# Tuning an antibody against a NUDIX protein

Our target is a NUDIX domain-containing protein from Nonomuraea, or possibly one domain of it. The site spans a helix rich in charged residues, strands bearing tryptophans, and neighbouring loops.

The target sequence: MPGSAGALVFVGGQALLLWRDPSGWEIPLGEIGPGEDAQVAAARHVEEQTGWRPGPLQPLIRVRSAGDDHAIFVANRASPGAEERRTMWVPVLRVQELIDEQAITSATTTAALLYQLADLLQVRAVH

Our starting antibody Fv: VH: EVQLVESGGGLVQPGGSLRLSCAASGFDIYGSSMHWVRQAPGKGLEWVAGIKALRGRFYYADSVKGRFTISADTSKNTAYLQMNSLRAEDTAVYYCARPNHHSPFSLAYWGQGTLVTVSS VL: DIQMTQSPSSLSASVGDRVTITCRASQDLQNVLAWYQQKPGKAPKLLISWATRLQSGVPSRFSGSGSGTDFTLTISSLQPEDFATYYCQQTISRPNTFGQGTKVEIK

Residues are numbered sequentially along each chain. Every structure and outcome here is computed, with the predicted interface as the basis for judgement, and nothing is measured. Each round modifies the best design so far, which we call the parent.

## Round 1: heavy 105

We begin with heavy F105I, in CDR-H3, and it ranks worse. Isoleucine replaces an aromatic ring with a branched chain, but neither design can be placed reliably on the target, so contacts cannot tell us why.

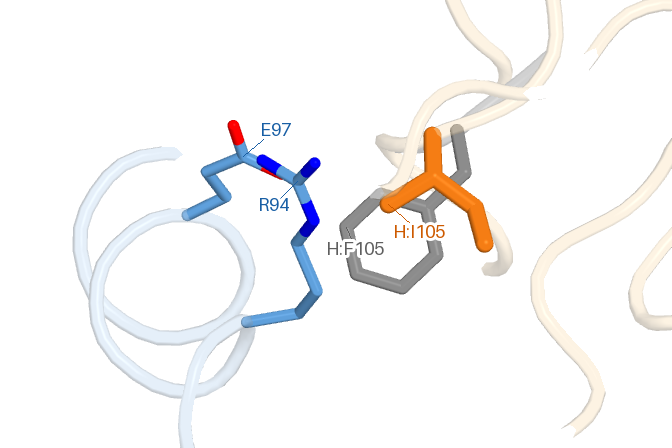
Heavy F105I with target Arg94 and Glu97, the old side chain gray, the new one orange and the target's residues blue. Here and below, any dashes link polar atoms that lie close in one sampled model; some don't hold up in repeat predictions, and the text doesn't count them.

## Round 2: heavy 54

Heavy L54Y, in CDR-H2, gives a poorer predicted binder. The placement remains uncertain, leaving no contacts to interpret.

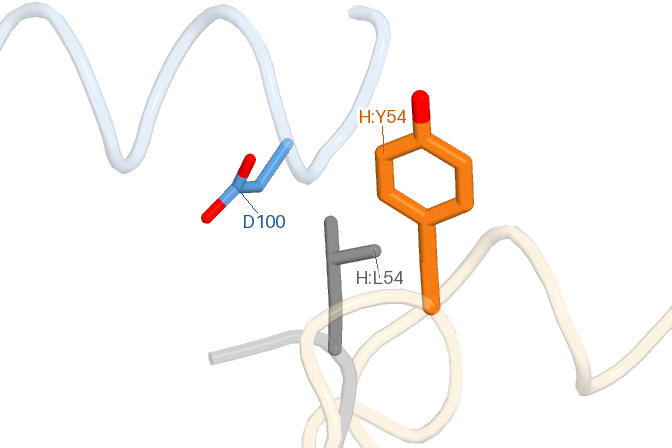
Heavy L54Y with target Asp100.

## Round 3: heavy 32, 55 and 104, light 91

Now we combine heavy S32N, R55S and P104L with light T91V. The result is less likely to bind, by the model. With the pose still unsettled and the swaps made together, we cannot blame any one. The starting design remains the parent.

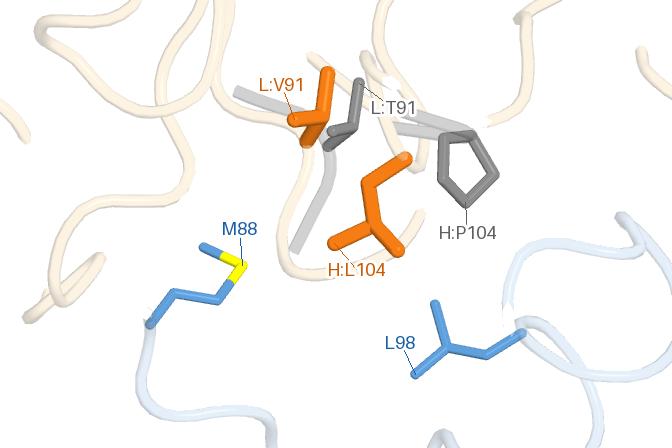
Heavy P104L and light T91V with target Met88 and Leu98, the old binder laid onto the new pose.

## Round 4: heavy 100 and 102

Heavy N100G and H102E, both in CDR-H3, together rank better. For the first time we have a credible pose. Heavy Glu102 rests against target Trp19, forms a salt bridge with Arg86, and hydrogen-bonds through its backbone to Trp25.

Heavy Gly100 makes no consistent contact, though glycine may let the loop bend into place. We cannot divide the credit, and both swaps go forward.

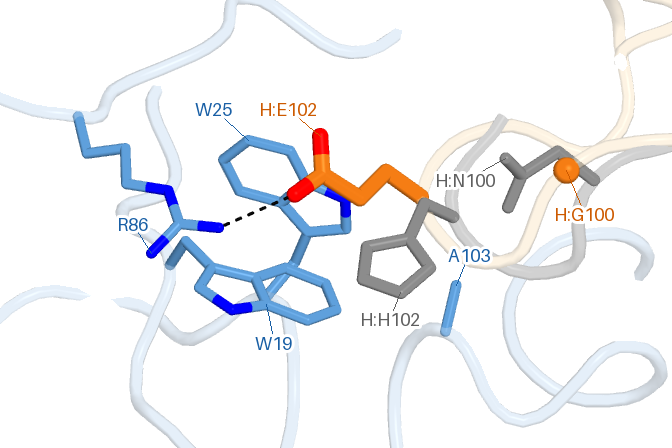
Heavy H102E and N100G with target Trp19, Trp25, Arg86 and Ala103.

## Round 5: heavy 99

Heavy P99L is predicted to be tolerated, without gain. Leucine lies against target Glu101, which proline only grazed. Further along CDR-H3, heavy His101 gains contacts while Glu102 and Pro104 lose some, so the changes may cancel. We keep proline.

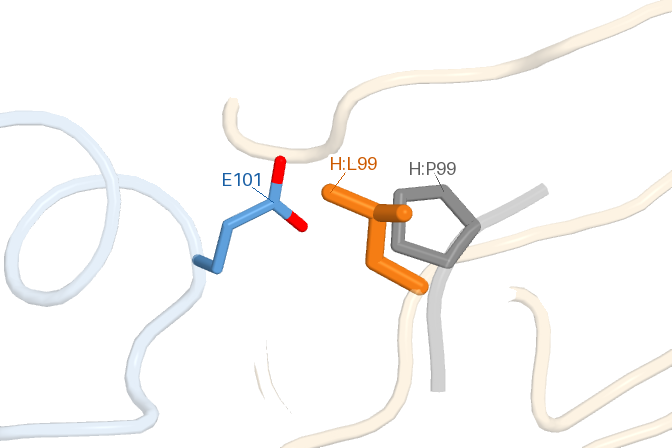
Heavy P99L with target Glu101.

## Round 6: light 30

In CDR-L1, light Q30E is predicted to be damaging. Glutamine sat against target Gln14, whereas glutamate only brushes Gln14 and Pro91. Heavy Leu54 also loses contact with target Asp100. A neutral amide probably suits this uncharged spot better than a carboxylate, which is costly to draw out of water. Glutamine stays.

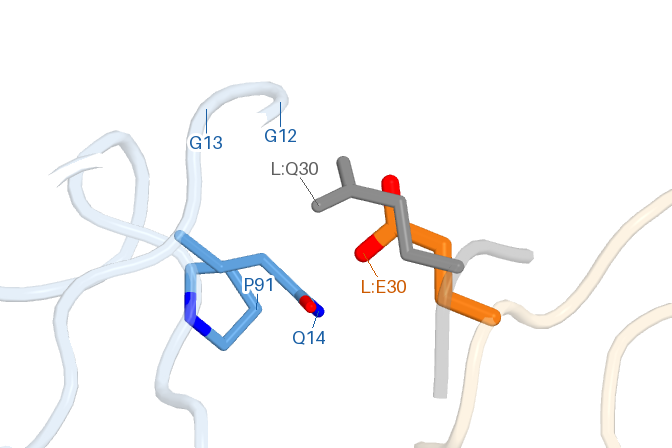
Light Q30E with target Gly12, Gly13, Gln14 and Pro91.

## Round 7: heavy 32

With heavy S32T, in CDR-H1, the ranking hardly moves. Threonine hydrogen-bonds to target Glu101, which serine scarcely reached. A new bond need not improve a design, and the parent stands.

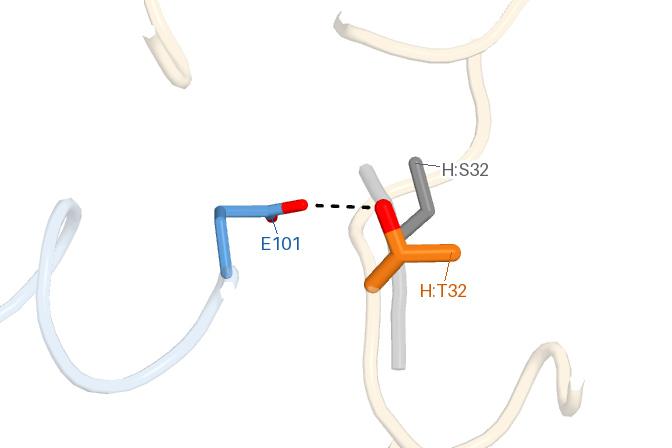
Heavy S32T with target Glu101.

## Round 8: heavy 101

Heavy H101R is expected to enhance affinity. Histidine lay against target Trp19. Arginine keeps that contact, adds Gln102, and hydrogen-bonds to the target backbone at Pro22, Ser23 and Gln102. Its reach and positive tip plausibly suit these backbone carbonyls.

Elsewhere, a close approach of like charges, light Arg94 and target Arg94, disappears. This is our new parent.

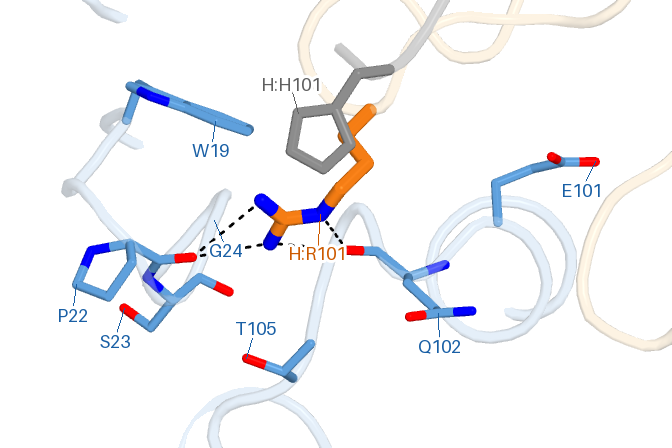
Heavy H101R with target Trp19, Pro22, Ser23, Gly24, Glu101, Gln102 and Thr105.

## Round 9: heavy 54

We return to heavy L54Y, and on this parent it ranks about the same. Leucine and tyrosine both lean on target Asp100, and neither complements its charge. Leucine remains.

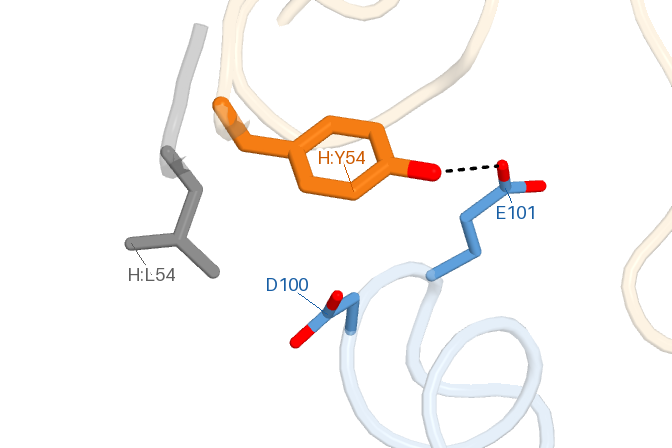
Heavy L54Y with target Asp100 and Glu101.

## Round 10: heavy 33

Heavy S33D, in CDR-H1, leaves the prediction essentially level. Aspartate keeps the backbone hydrogen bond to target Glu101, loses serine's side-chain bond, and brings negative charge near Glu97 and Glu101.

Why no penalty? Perhaps the neighbours compensate: heavy Arg98 gains a salt bridge to target Glu101, while heavy Lys52 switches from Glu97 to Asp100. We retain serine.

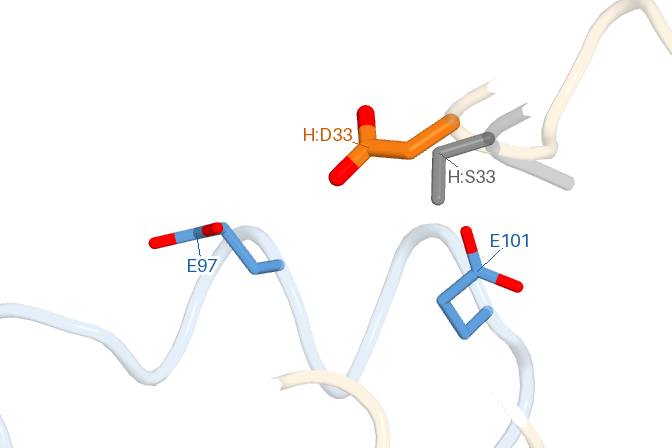
Heavy S33D with target Glu97 and Glu101.

## Round 11: heavy 33 and 101

Pairing heavy S33G with R101Y produces a poorer predicted binder. Glycine keeps only the backbone bond to target Glu101. Tyrosine merely skims target Glu101, Gln102 and Ala103, giving up arginine's hydrogen bonds and its contact with Trp19. That looks the larger loss, but the swaps are not separated, and we keep neither.

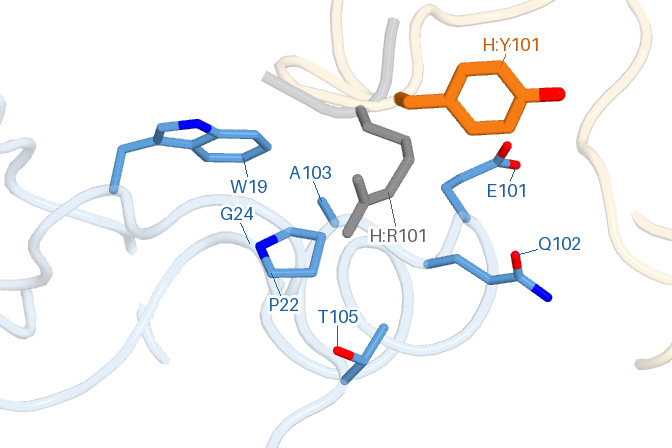
Heavy R101Y with target Trp19, Pro22, Gly24, Glu101, Gln102, Ala103 and Thr105.

## Round 12: heavy 32

Heavy S32T comes up again and is predicted to be neutral. In this parent serine already bonds to target Glu101, and threonine does likewise. Heavy Gly31 adds a backbone bond to target Gln102, to no evident benefit. The parent is unchanged.

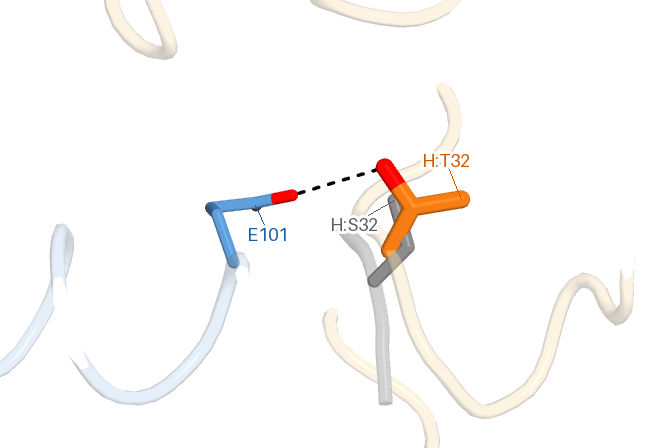
Heavy S32T with target Glu101.

## Round 13: heavy 101

Heavy R101K is about as likely to bind, by the model. Lysine gives up arginine's bonds to the target backbone, but lies along target Gln102 and Ala103 and bonds to Trp25 through its own backbone. So a long, positive side chain may matter more than those particular bonds. Arginine stays.

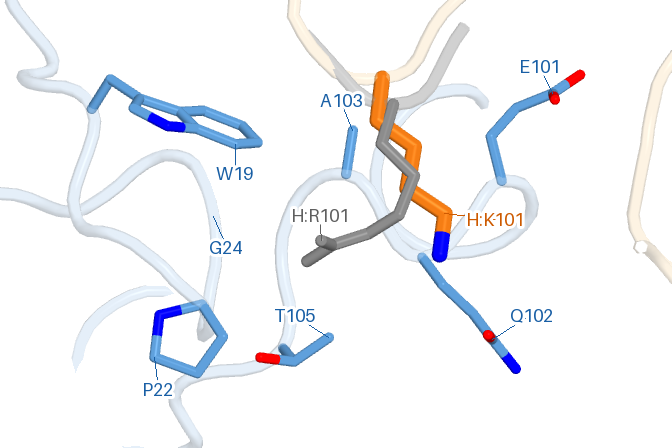
Heavy R101K with target Trp19, Pro22, Gly24, Glu101, Gln102, Ala103 and Thr105.

## Round 14: light 91

Light T91F, in CDR-L3, is predicted to be advantageous. Both residues bond to target Arg94 through their backbone, so the direct contact does not explain the gain. Heavy Lys52 acquires a salt bridge to target Asp100, hinting at an indirect shift. Phenylalanine is carried forward.

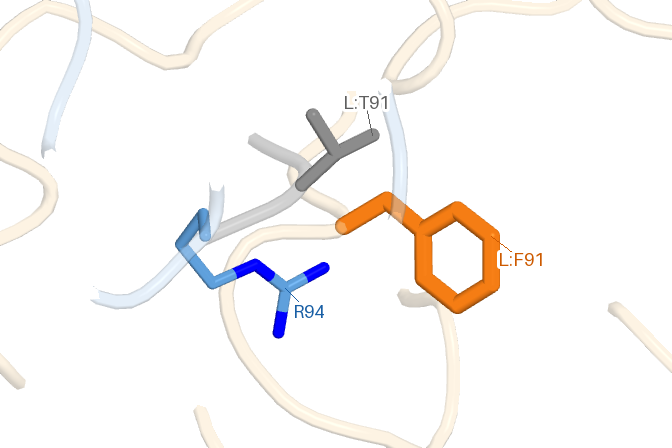
Light T91F with target Arg94.

## Round 15: heavy 34, 54 and 105, light 53

Here we make heavy M34I, L54K and F105L along with light R53Y, and the design ranks far better.

In CDR-L2, light Arg53 touched target Met88 and bonded to the backbone of Thr87, but sat near the like charge of Arg86. Tyrosine removes that repulsion, nestles against Trp25, Arg86 and Met88, and hydrogen-bonds to Arg86.

Heavy Lys54 forms a salt bridge with target Asp100, which leucine was only grazing, as heavy Lys52 loses its own bridge there. Heavy Leu105 keeps phenylalanine's contacts with target Arg94 and Glu97 and adds Leu98. Heavy 34 has no lasting contact either way.

Nearby, heavy Pro104 gains contact with target Trp25 and Met88. Better charge matching and packing probably both help, but no swap is isolated. All four are kept.

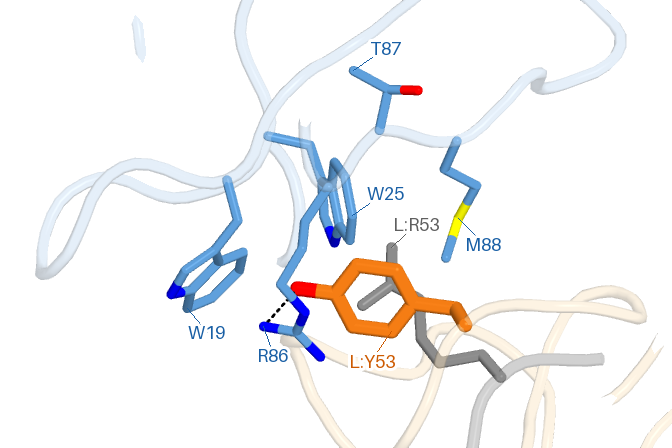
Light R53Y with target Trp19, Trp25, Arg86, Thr87 and Met88.

## What this target wants

The round 15 design is the overall best, ranking far above the start with a confidently predicted interface.

Its sequence: VH: EVQLVESGGGLVQPGGSLRLSCAASGFDIYGSSIHWVRQAPGKGLEWVAGIKAKRGRFYYADSVKGRFTISADTSKNTAYLQMNSLRAEDTAVYYCARPGRESPLSLAYWGQGTLVTVSS VL: DIQMTQSPSSLSASVGDRVTITCRASQDLQNVLAWYQQKPGKAPKLLISWATYLQSGVPSRFSGSGSGTDFTLTISSLQPEDFATYYCQQFISRPNTFGQGTKVEIK

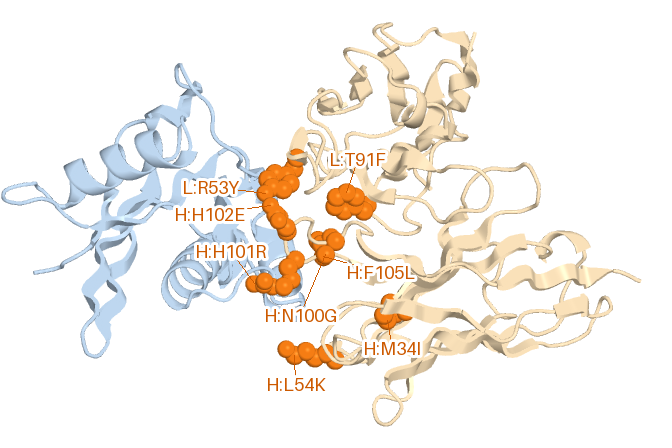
The whole final complex, with the target pale blue, the binder pale orange, and side chains that differ from the start as orange spheres.

The predictions favor a CDR-H3 with a long, positive residue at heavy 101 beside target Gln102, and glutamate at heavy 102 facing target Arg86. Nonpolar heavy Pro104 and Leu105 cover target Trp25, Met88 and Leu98 between them.

Along the helix, the best design offers positive partners: heavy Lys52 and light Arg94 for target Glu97, and heavy Lys54 and Arg55 for target Asp100. The hydroxyl of heavy Ser33 meets target Glu101.

On the strands, it sets aromatic light Trp50 and Tyr53 against target Met88, and neutral amides, light Gln30 and Asn31, against target Gln14. Phenylalanine is favored at light 91, for unclear reasons.

The predictions argue against glutamate at light 30. More tentatively, since these were changed alongside other swaps, avoid tyrosine at heavy 101 and a positive charge at light 53, next to target Arg86.